Scientist: The target is a response regulatory domain-containing protein from Alphaproteobacteria, possibly just one domain of it: MTERRRSRPPLILVVDDEAPLRMLAADIFEDAGYEVIAAASGPEALVLLNTRSDVRAVVTDVQMPGDPDGLGLARAFRERCPDCAIVVVSGRALPSAQELAADAAFMAKPYDTREIVATVDRLLAPTA

The starting design is a 64-residue minibinder: SNQIRRVFDRMGEYLDLVEEEGLSEDEAEERVLAAMSEEDRELFRQFRDILDLEELARLAPQFQ

Computed backbone of the complex, before any changes:
Amino acid sequence: MTERRRSRPPLILVVDDEAPLRMLAADIFEDAGYEVIAAASGPEALVLLNTRSDVRAVVTDVQMPGDPDGLGLARAFRERCPDCAIVVVSGRALPSAQELAADAAFMAKPYDTREIVATVDRLLAPTA
Amino acid sequence: SNQIRRVFDRMGEYLDLVEEEGLSEDEAEERVLAAMSEEDRELFRQFRDILDLEELARLAPQFQ
């Protein structure tokens, strides 16, 4: 008899190379009821994604040292999880549709904290 | 966490001192830091190092 799975909050991976902004993002989503893990770079994020198959959302800065950067990370995650939420944040202008992973959202920094939570909520919600 | 909220409450005070009372950034920072624990001071300084006044003005009200 299969043990019934307990309902638990979705897991979000926040990625930002600026430690205070990474802490801020984690706090925002934890307060919203999500479980959060964090990475300081694209390569670290990939290690976490290989370790945690239950990540349902990635919220990543675009400009980070290392390979992949945030856009590359978003594309790699989309390949692994077609139905997961992806939010890309940047202080720069909106990336082109060709640069952005399929069905990813983009938000400019500094983002509105309620807006970014609502965006992740929407991206994780079932479609009709 | 409560720490982020405490620090951003202090950021709001800092902004009021600069924008409403006309203190210099250095004077406002000194006054606000004096009321904070050392742990909170370190985080406040880290945010001040990476966010300018315009960015702080957009973020701080969201933590009220």
């Amino acid at each position: 008899m299969t043990e019934r799975r307990r309902s638990r909050p979705p897991l979000i991976l926040v990625v930002d190379d600026e430690a205070p902004l990474r802490m801020l993002a984690a706090d925002i989503f934890e307060d919203a009821g999500y479980e959060v893990i964090a990475a300081a770079s694209g390569p670290e994020a990939l290690v976490l994604l290989n370790t945690r198959s239950d990540v349902r959302a990635v919220v990543t800065d675009v400009q980070m040292p290392g390979d992949p950067d945030g856009l590359g990370l978003a594309r790699a995650f989309r390949e692994r999880c077609p139905d997961c939420a992806i939010v890309v944040v940047s202080g720069r202008a909106l990336p082109s549709a060709q640069e952005l992973a399929a069905d990813a959202a983009f938000m400019a920094k500094p983002y509105d904290t309620r807006e970014i939570v609502a965006t992740v909520d929407r991206l994780l919600a079932p479609t009709a | 966490s409560n720490q982020i909220r405490r620090v951003f409450d202090r950021m709001g005070e800092y902004l009021d001192l600069v924008e409403e009372e006309g203190l210099s950034e250095d004077e406002a920072e000194e006054r606000v830091l004096a009321a904070m624990s050392e742990e909170d001071r370190e985080l406040f300084r880290q945010f001040r190092d990476i966010l300018d006044l315009e960015e702080l003005a957009r973020l701080a009200p969201q933590f009220q």

How does it sit on the target?

Colleague: Binder helix 3 lays Leu43, Gln46, Phe47 and Ile50 across a mostly nonpolar patch formed by target Pro20, Leu21, Met23 and Leu24, with Glu18 alongside. Binder Ile4, in helix 1, meets target Leu24 and Asp27, and binder Ser1 hydrogen-bonds to that aspartate. In binder helix 4, Glu55, Arg58 and Leu59 gather around target Pro110. Binder Gln62 lies against target Asp112 and hydrogen-bonds to Thr113, while binder Phe63 bridges target Leu24 and Thr113.

Structures and binding changes alike are computed, not measured. Each outcome reflects how a structure prediction model rates that mutant's interface.

Scientist: What does F44L do?

Colleague: It makes a far poorer predicted binder. Binder Phe44, in helix 3, has no stable contact with the target, yet with leucine there the binder cannot be placed reliably. The contacts don't explain this, though the ring may support the binder's own fold. The starting design remains the running best.

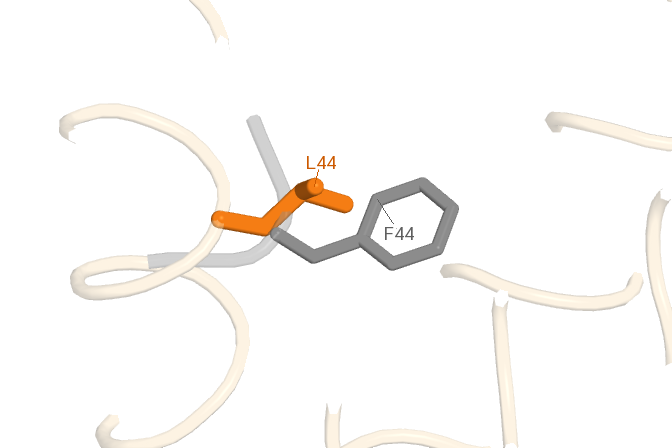
F44L is overlaid on the earlier pose, with the old side chain gray and the new one orange; target residues, blue in close-ups, are too distant to appear here. Here and below, any dashes link polar atoms that lie close in one sampled model; only those that persist from model to model count as bonds in the text.

Scientist: And I50V?

Colleague: Predicted affinity increases, and this mutant becomes the running best. Valine is one carbon smaller but keeps isoleucine's contacts with target Glu18, Pro20 and Leu21. Binder Phe8 now reaches target Leu24 and binder Leu51 reaches target Leu21, although binder Ser1 loses a hydrogen bond to target Asp27. The smaller side chain may let the nearby nonpolar surfaces settle closer.

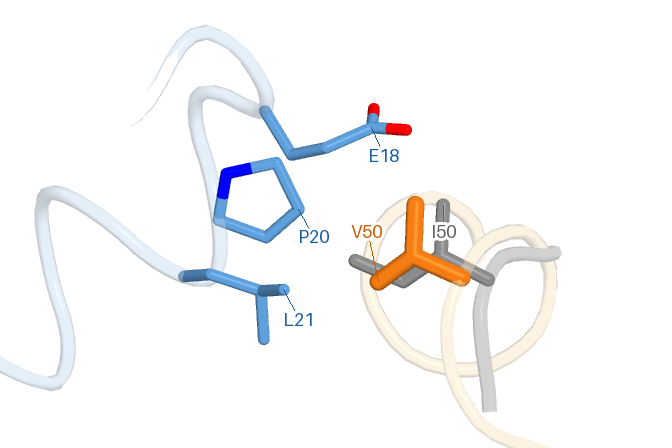
I50V is shown with target Glu18, Pro20 and Leu21.

Scientist: How about Q46L+F47M+L51F+F63M?

Colleague: That is expected to hurt badly, so it is dropped. In the running best, binder Gln46 and Phe47 cover target Pro20, binder Leu51 meets target Leu21, and binder Phe47 and Phe63 both touch target Leu24. The mutant has no dependable binding arrangement. All the new side chains are nonpolar, which suggests that greasiness is not enough without the right shape, but no single replacement can be blamed.

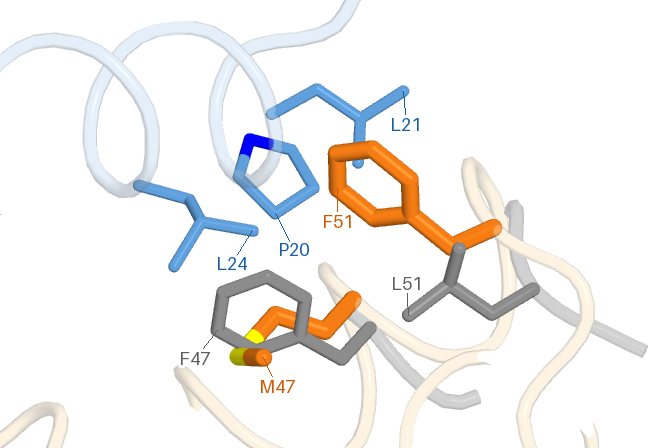
L51F and F47M are overlaid on the earlier pose beside target Pro20, Leu21 and Leu24.

Scientist: What happens with F8Y+L43F+E55R+R58K?

Colleague: Predicted affinity decreases sharply, and the running best stands. Beforehand, binder Phe8 touches target Leu24, binder Leu43 touches target Pro20 and Met23, and binder Glu55 and Arg58 lie against target Pro110. Afterward the placement is too uncertain to read contacts from. The added hydroxyl, the bulkier ring or the charge reversal in helix 4 could each contribute.

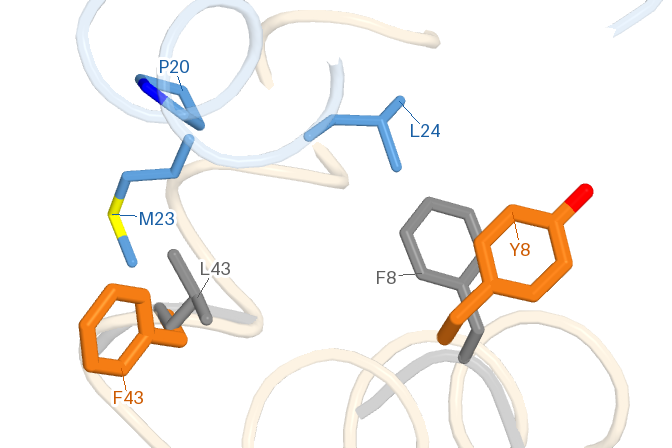
F8Y and L43F are overlaid on the earlier pose beside target Pro20, Met23 and Leu24.

Scientist: And A34K?

Colleague: It is predicted to be harmless, with no real gain, and is not carried forward. Binder position 34 is in helix 2, and neither alanine nor lysine makes lasting contact with the target, which probably explains why the extra length and charge matter so little.

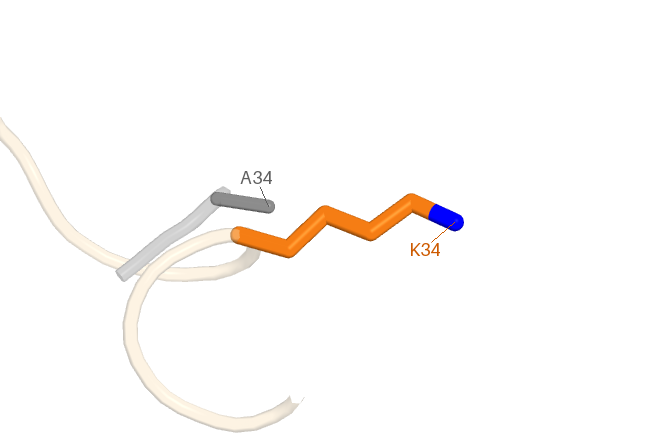
A34K is shown with no target residue near enough to draw.

Scientist: What about S1N+I4H+L43F+L59Y?

Colleague: This is expected to be a weaker binder and is set aside. Binder Tyr59 reaches target Leu24 and Tyr111 as well as Pro110, which leucine already touches, but the pose shifts. Binder Asn1 and Phe43 lose hold of the target, and binder His4 meets target Met23 in place of Leu24 and Asp27. Binder Phe8 picks up target Asp27, while binder Gln62 abandons target Asp112 and Thr113 to touch Leu24 and hydrogen-bond to Asp27. The new contacts apparently do not make up for the lost ones.

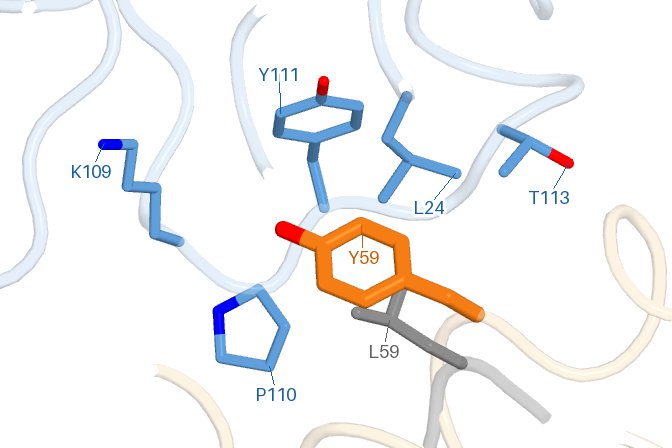
L59Y is shown with target Leu24, Lys109, Pro110, Tyr111 and Thr113.

Scientist: How does F8L+L43P+L51I+L59F fare?

Colleague: It is a much poorer predicted binder, so none of it is kept. The original side chains touch target Leu24, Pro20 with Met23, Leu21, and Pro110, respectively, and the mutant finds no convincing fit. Proline lacks the backbone hydrogen that a helix uses for bonding and may distort binder helix 3, but its effect is not isolated.

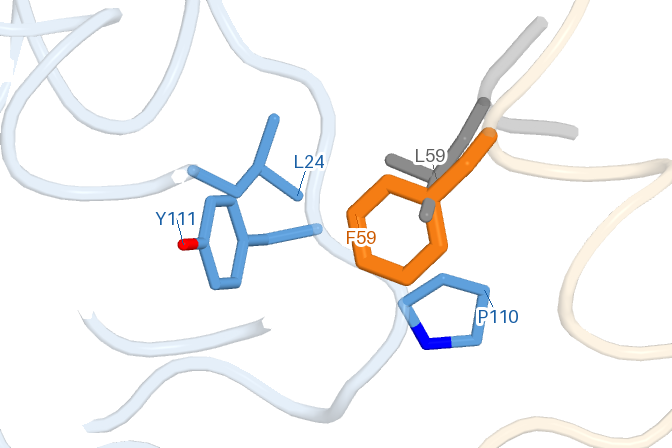
L59F is shown with target Leu24, Pro110 and Tyr111.

Scientist: And I4M+E13Q+L15V+S24T?

Colleague: The set is predicted to be helpful and joins I50V in the running best. Binder Met4 keeps isoleucine's contacts with target Leu24 and Asp27 and adds Met23, while binder Ser1 recovers its lost hydrogen bond to target Asp27. Binder positions 13 and 15 in helix 1, and 24 in a loop, have no consistent target contact before or after. Methionine's longer, flexible chain is a plausible cause, though the other replacements could act indirectly.

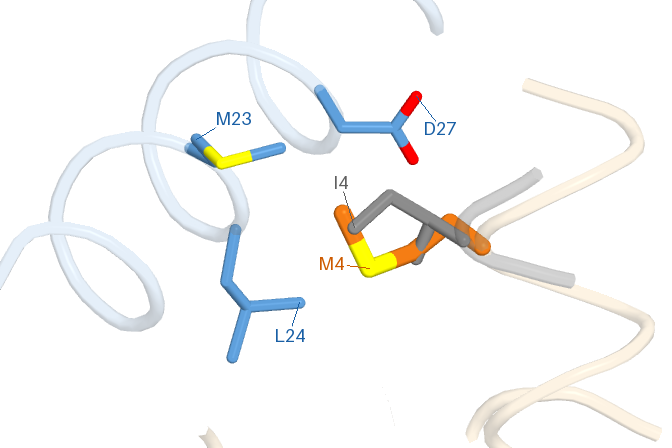
I4M is shown with target Met23, Leu24 and Asp27.

Scientist: What does L51H do?

Colleague: It is predicted to be very harmful, and leucine stays. From the loop between helices 3 and 4, binder Leu51 rests against target Leu21. With histidine, no trustworthy complex emerges. A flat, polar ring is probably a poor partner for that hydrocarbon side chain.

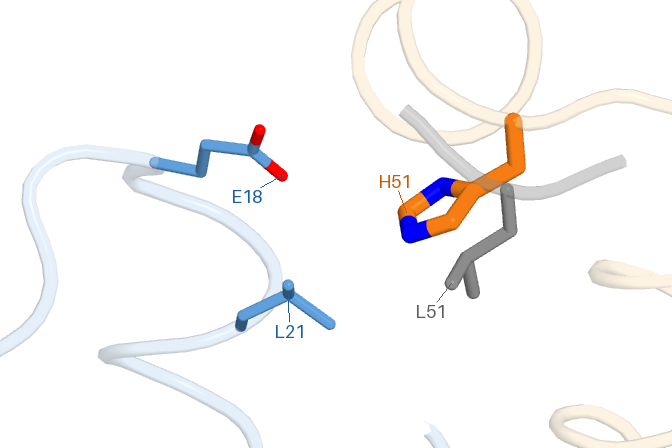
L51H is shown with target Glu18 and Leu21.

Scientist: How about F8M+E29A+L33G+R58T?

Colleague: This is a better predicted binder, and all four replacements enter the running best. Binder Met8 only grazes target Leu24, where phenylalanine makes fuller contact, and binder Thr58 keeps arginine's contact with target Pro110. Binder Leu59 moves from target Pro110 to Leu24, and binder Leu43 settles against target Pro20. Binder positions 29 and 33, in helix 2, stay out of the interface. Repacking around target Leu24 may be the benefit, but the credit belongs to the set.

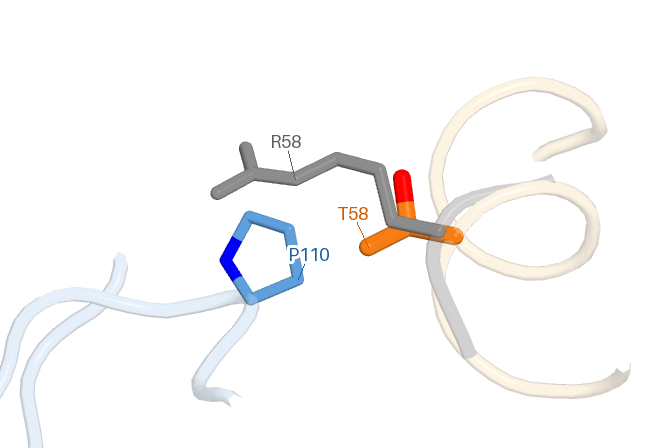
R58T is shown with target Pro110.

Scientist: And M8Y?

Colleague: Predicted affinity decreases greatly, so methionine is kept. Binder Tyr8 contacts target Leu24 more fully, but binder Leu59 retreats from that residue to target Pro110, and binder Ser1 loses a hydrogen bond to target Asp27. Earlier designs accommodate phenylalanine here, so the trouble may be the hydroxyl, or a ring crowding the repacked interface.

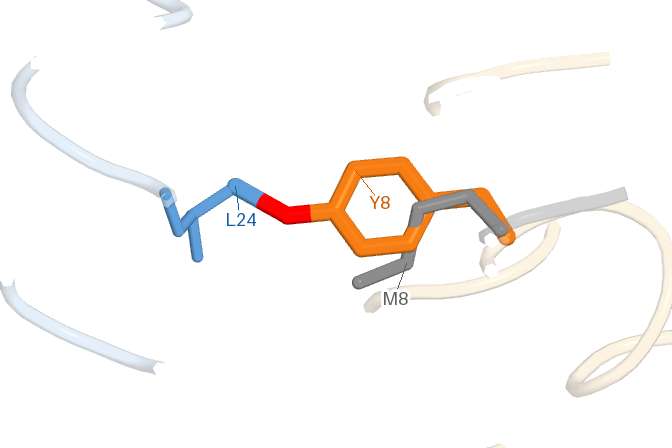
M8Y is shown with target Leu24.

Scientist: What happens with L51N?

Colleague: That mutant is expected to be a far weaker binder and is discarded. Binder Asn51 hardly reaches target Leu21, and a firmer contact between binder Met8 and target Leu24 does not compensate. Taken with the histidine result, this suggests that binder position 51 needs a nonpolar side chain to cover target Leu21.

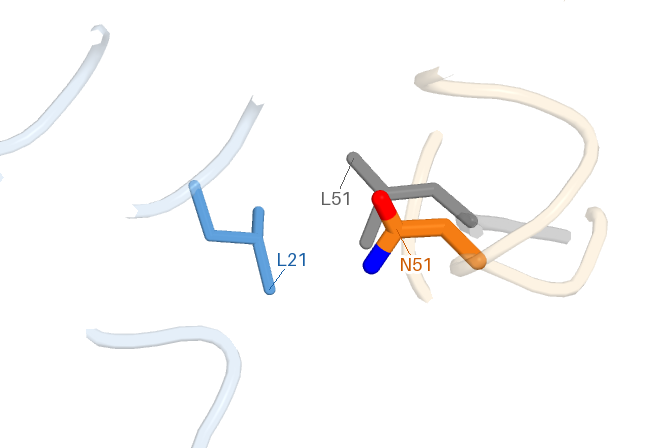
L51N is shown with target Leu21.

Scientist: What about M4I+A35G+V50G+L53P?

Colleague: It is expected to hurt severely, leaving the running best unchanged. Binder Met4 ordinarily meets target Met23, Leu24 and Asp27, and binder Val50 meets target Glu18, Pro20 and Leu21, but this mutant's position on the target is unresolved. Glycine removes the side chain at 50 altogether. Binder positions 35 and 53 have no regular target contact to lose, yet glycine and proline could destabilize helices 2 and 4. These effects cannot be separated.

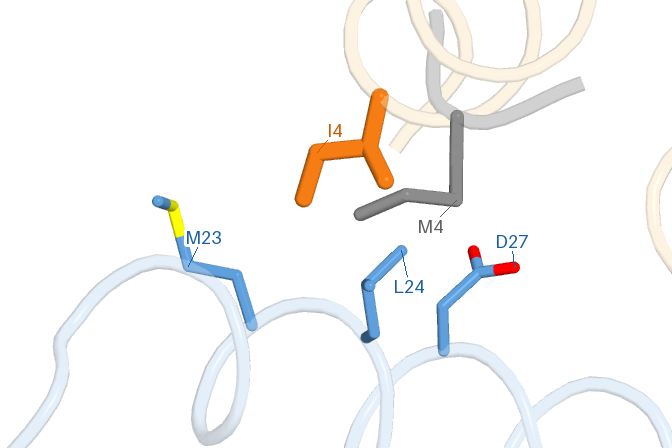
M4I is shown with target Met23, Leu24 and Asp27.

Scientist: And S1N by itself?

Colleague: It gives a poorer predicted binder, so serine stays. Binder Ser1 hydrogen-bonds to target Asp27 through both backbone and side chain, whereas asparagine keeps only the backbone bond. Serine's short reach seems to put its hydroxyl where the carboxylate can use it.

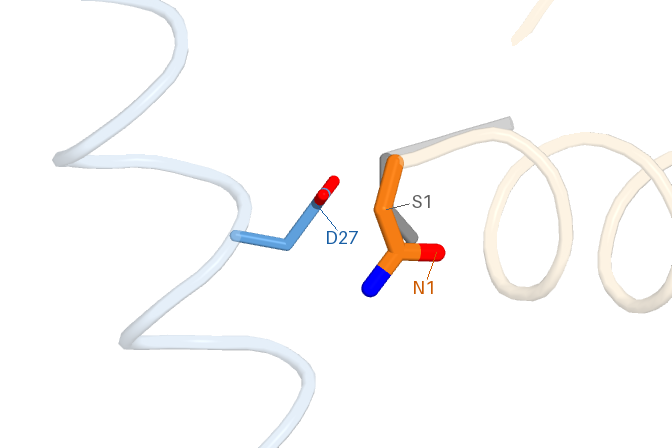
S1N is shown with target Asp27.

Scientist: How does F47E fare?

Colleague: The replacement is predicted to be highly harmful and is not adopted. Binder Phe47 spans target Pro20 and Leu24 from helix 3, and with glutamate there is no credible docked structure. Losing the ring and putting a charge against nonpolar surface are both likely to be costly.

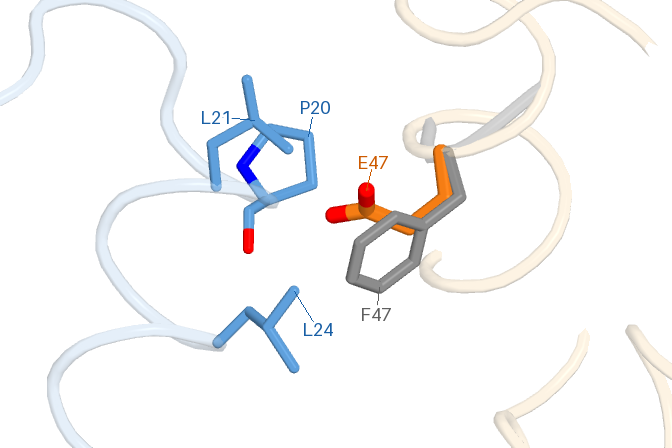
F47E is overlaid on the earlier pose beside target Pro20, Leu21 and Leu24.

Scientist: What does R5Q do?

Colleague: Predicted affinity is about the same, and the running best keeps arginine. Binder Arg5, in helix 1, only brushes target Asp31, and glutamine makes no persistent contact. Despite the opposite charges, that pairing appears to contribute little.

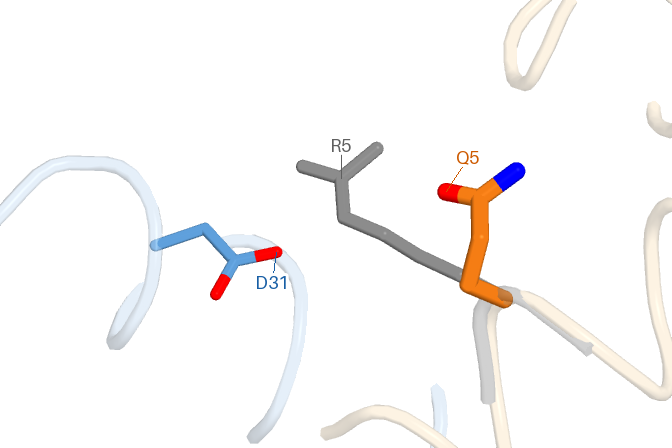
R5Q is shown with target Asp31.

Scientist: Which design comes out best overall?

Colleague: The one carrying I4M+F8M+E13Q+L15V+S24T+E29A+L33G+I50V+R58T. It is expected to be a far stronger binder than the start, and its interface is modelled with confidence. Its sequence is: SNQMRRVMDRMGQYVDLVEEEGLTEDEAAERVGAAMSEEDRELFRQFRDVLDLEELATLAPQFQ

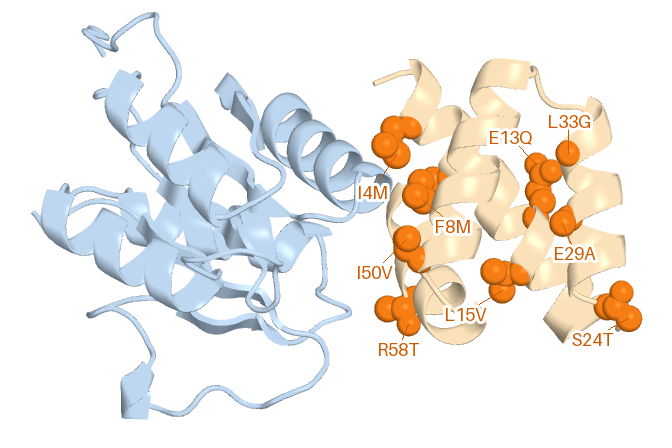
The whole final complex shows the target in pale blue, the binder in pale orange, and the side chains that differ from the start as orange spheres.

Scientist: So what does this target want from a binder?

Colleague: The predictions favor closely fitted nonpolar cover over target Pro20, Leu21, Met23 and Leu24. The clearest evidence on the binder is for phenylalanine over glutamate at 47, the smaller valine over isoleucine at 50, and leucine over polar side chains at 51. Binder Met4, Leu43, Gln46, Leu59 and Phe63 complete that cover, and Thr58 meets target Pro110, though none is tested alone. Around the patch, the favored designs keep hydrogen bonds from binder Ser1 to target Asp27 and from binder Gln62 to target Thr113.

The predictions also favor keeping binder Phe44, even without a direct target contact, and avoiding tyrosine at 8 and asparagine at 1. Helical prolines are suspect, though they appear only in combinations. Above all, they disfavor charged or polar replacements at binder positions 47 and 51, which face the target's nonpolar patch.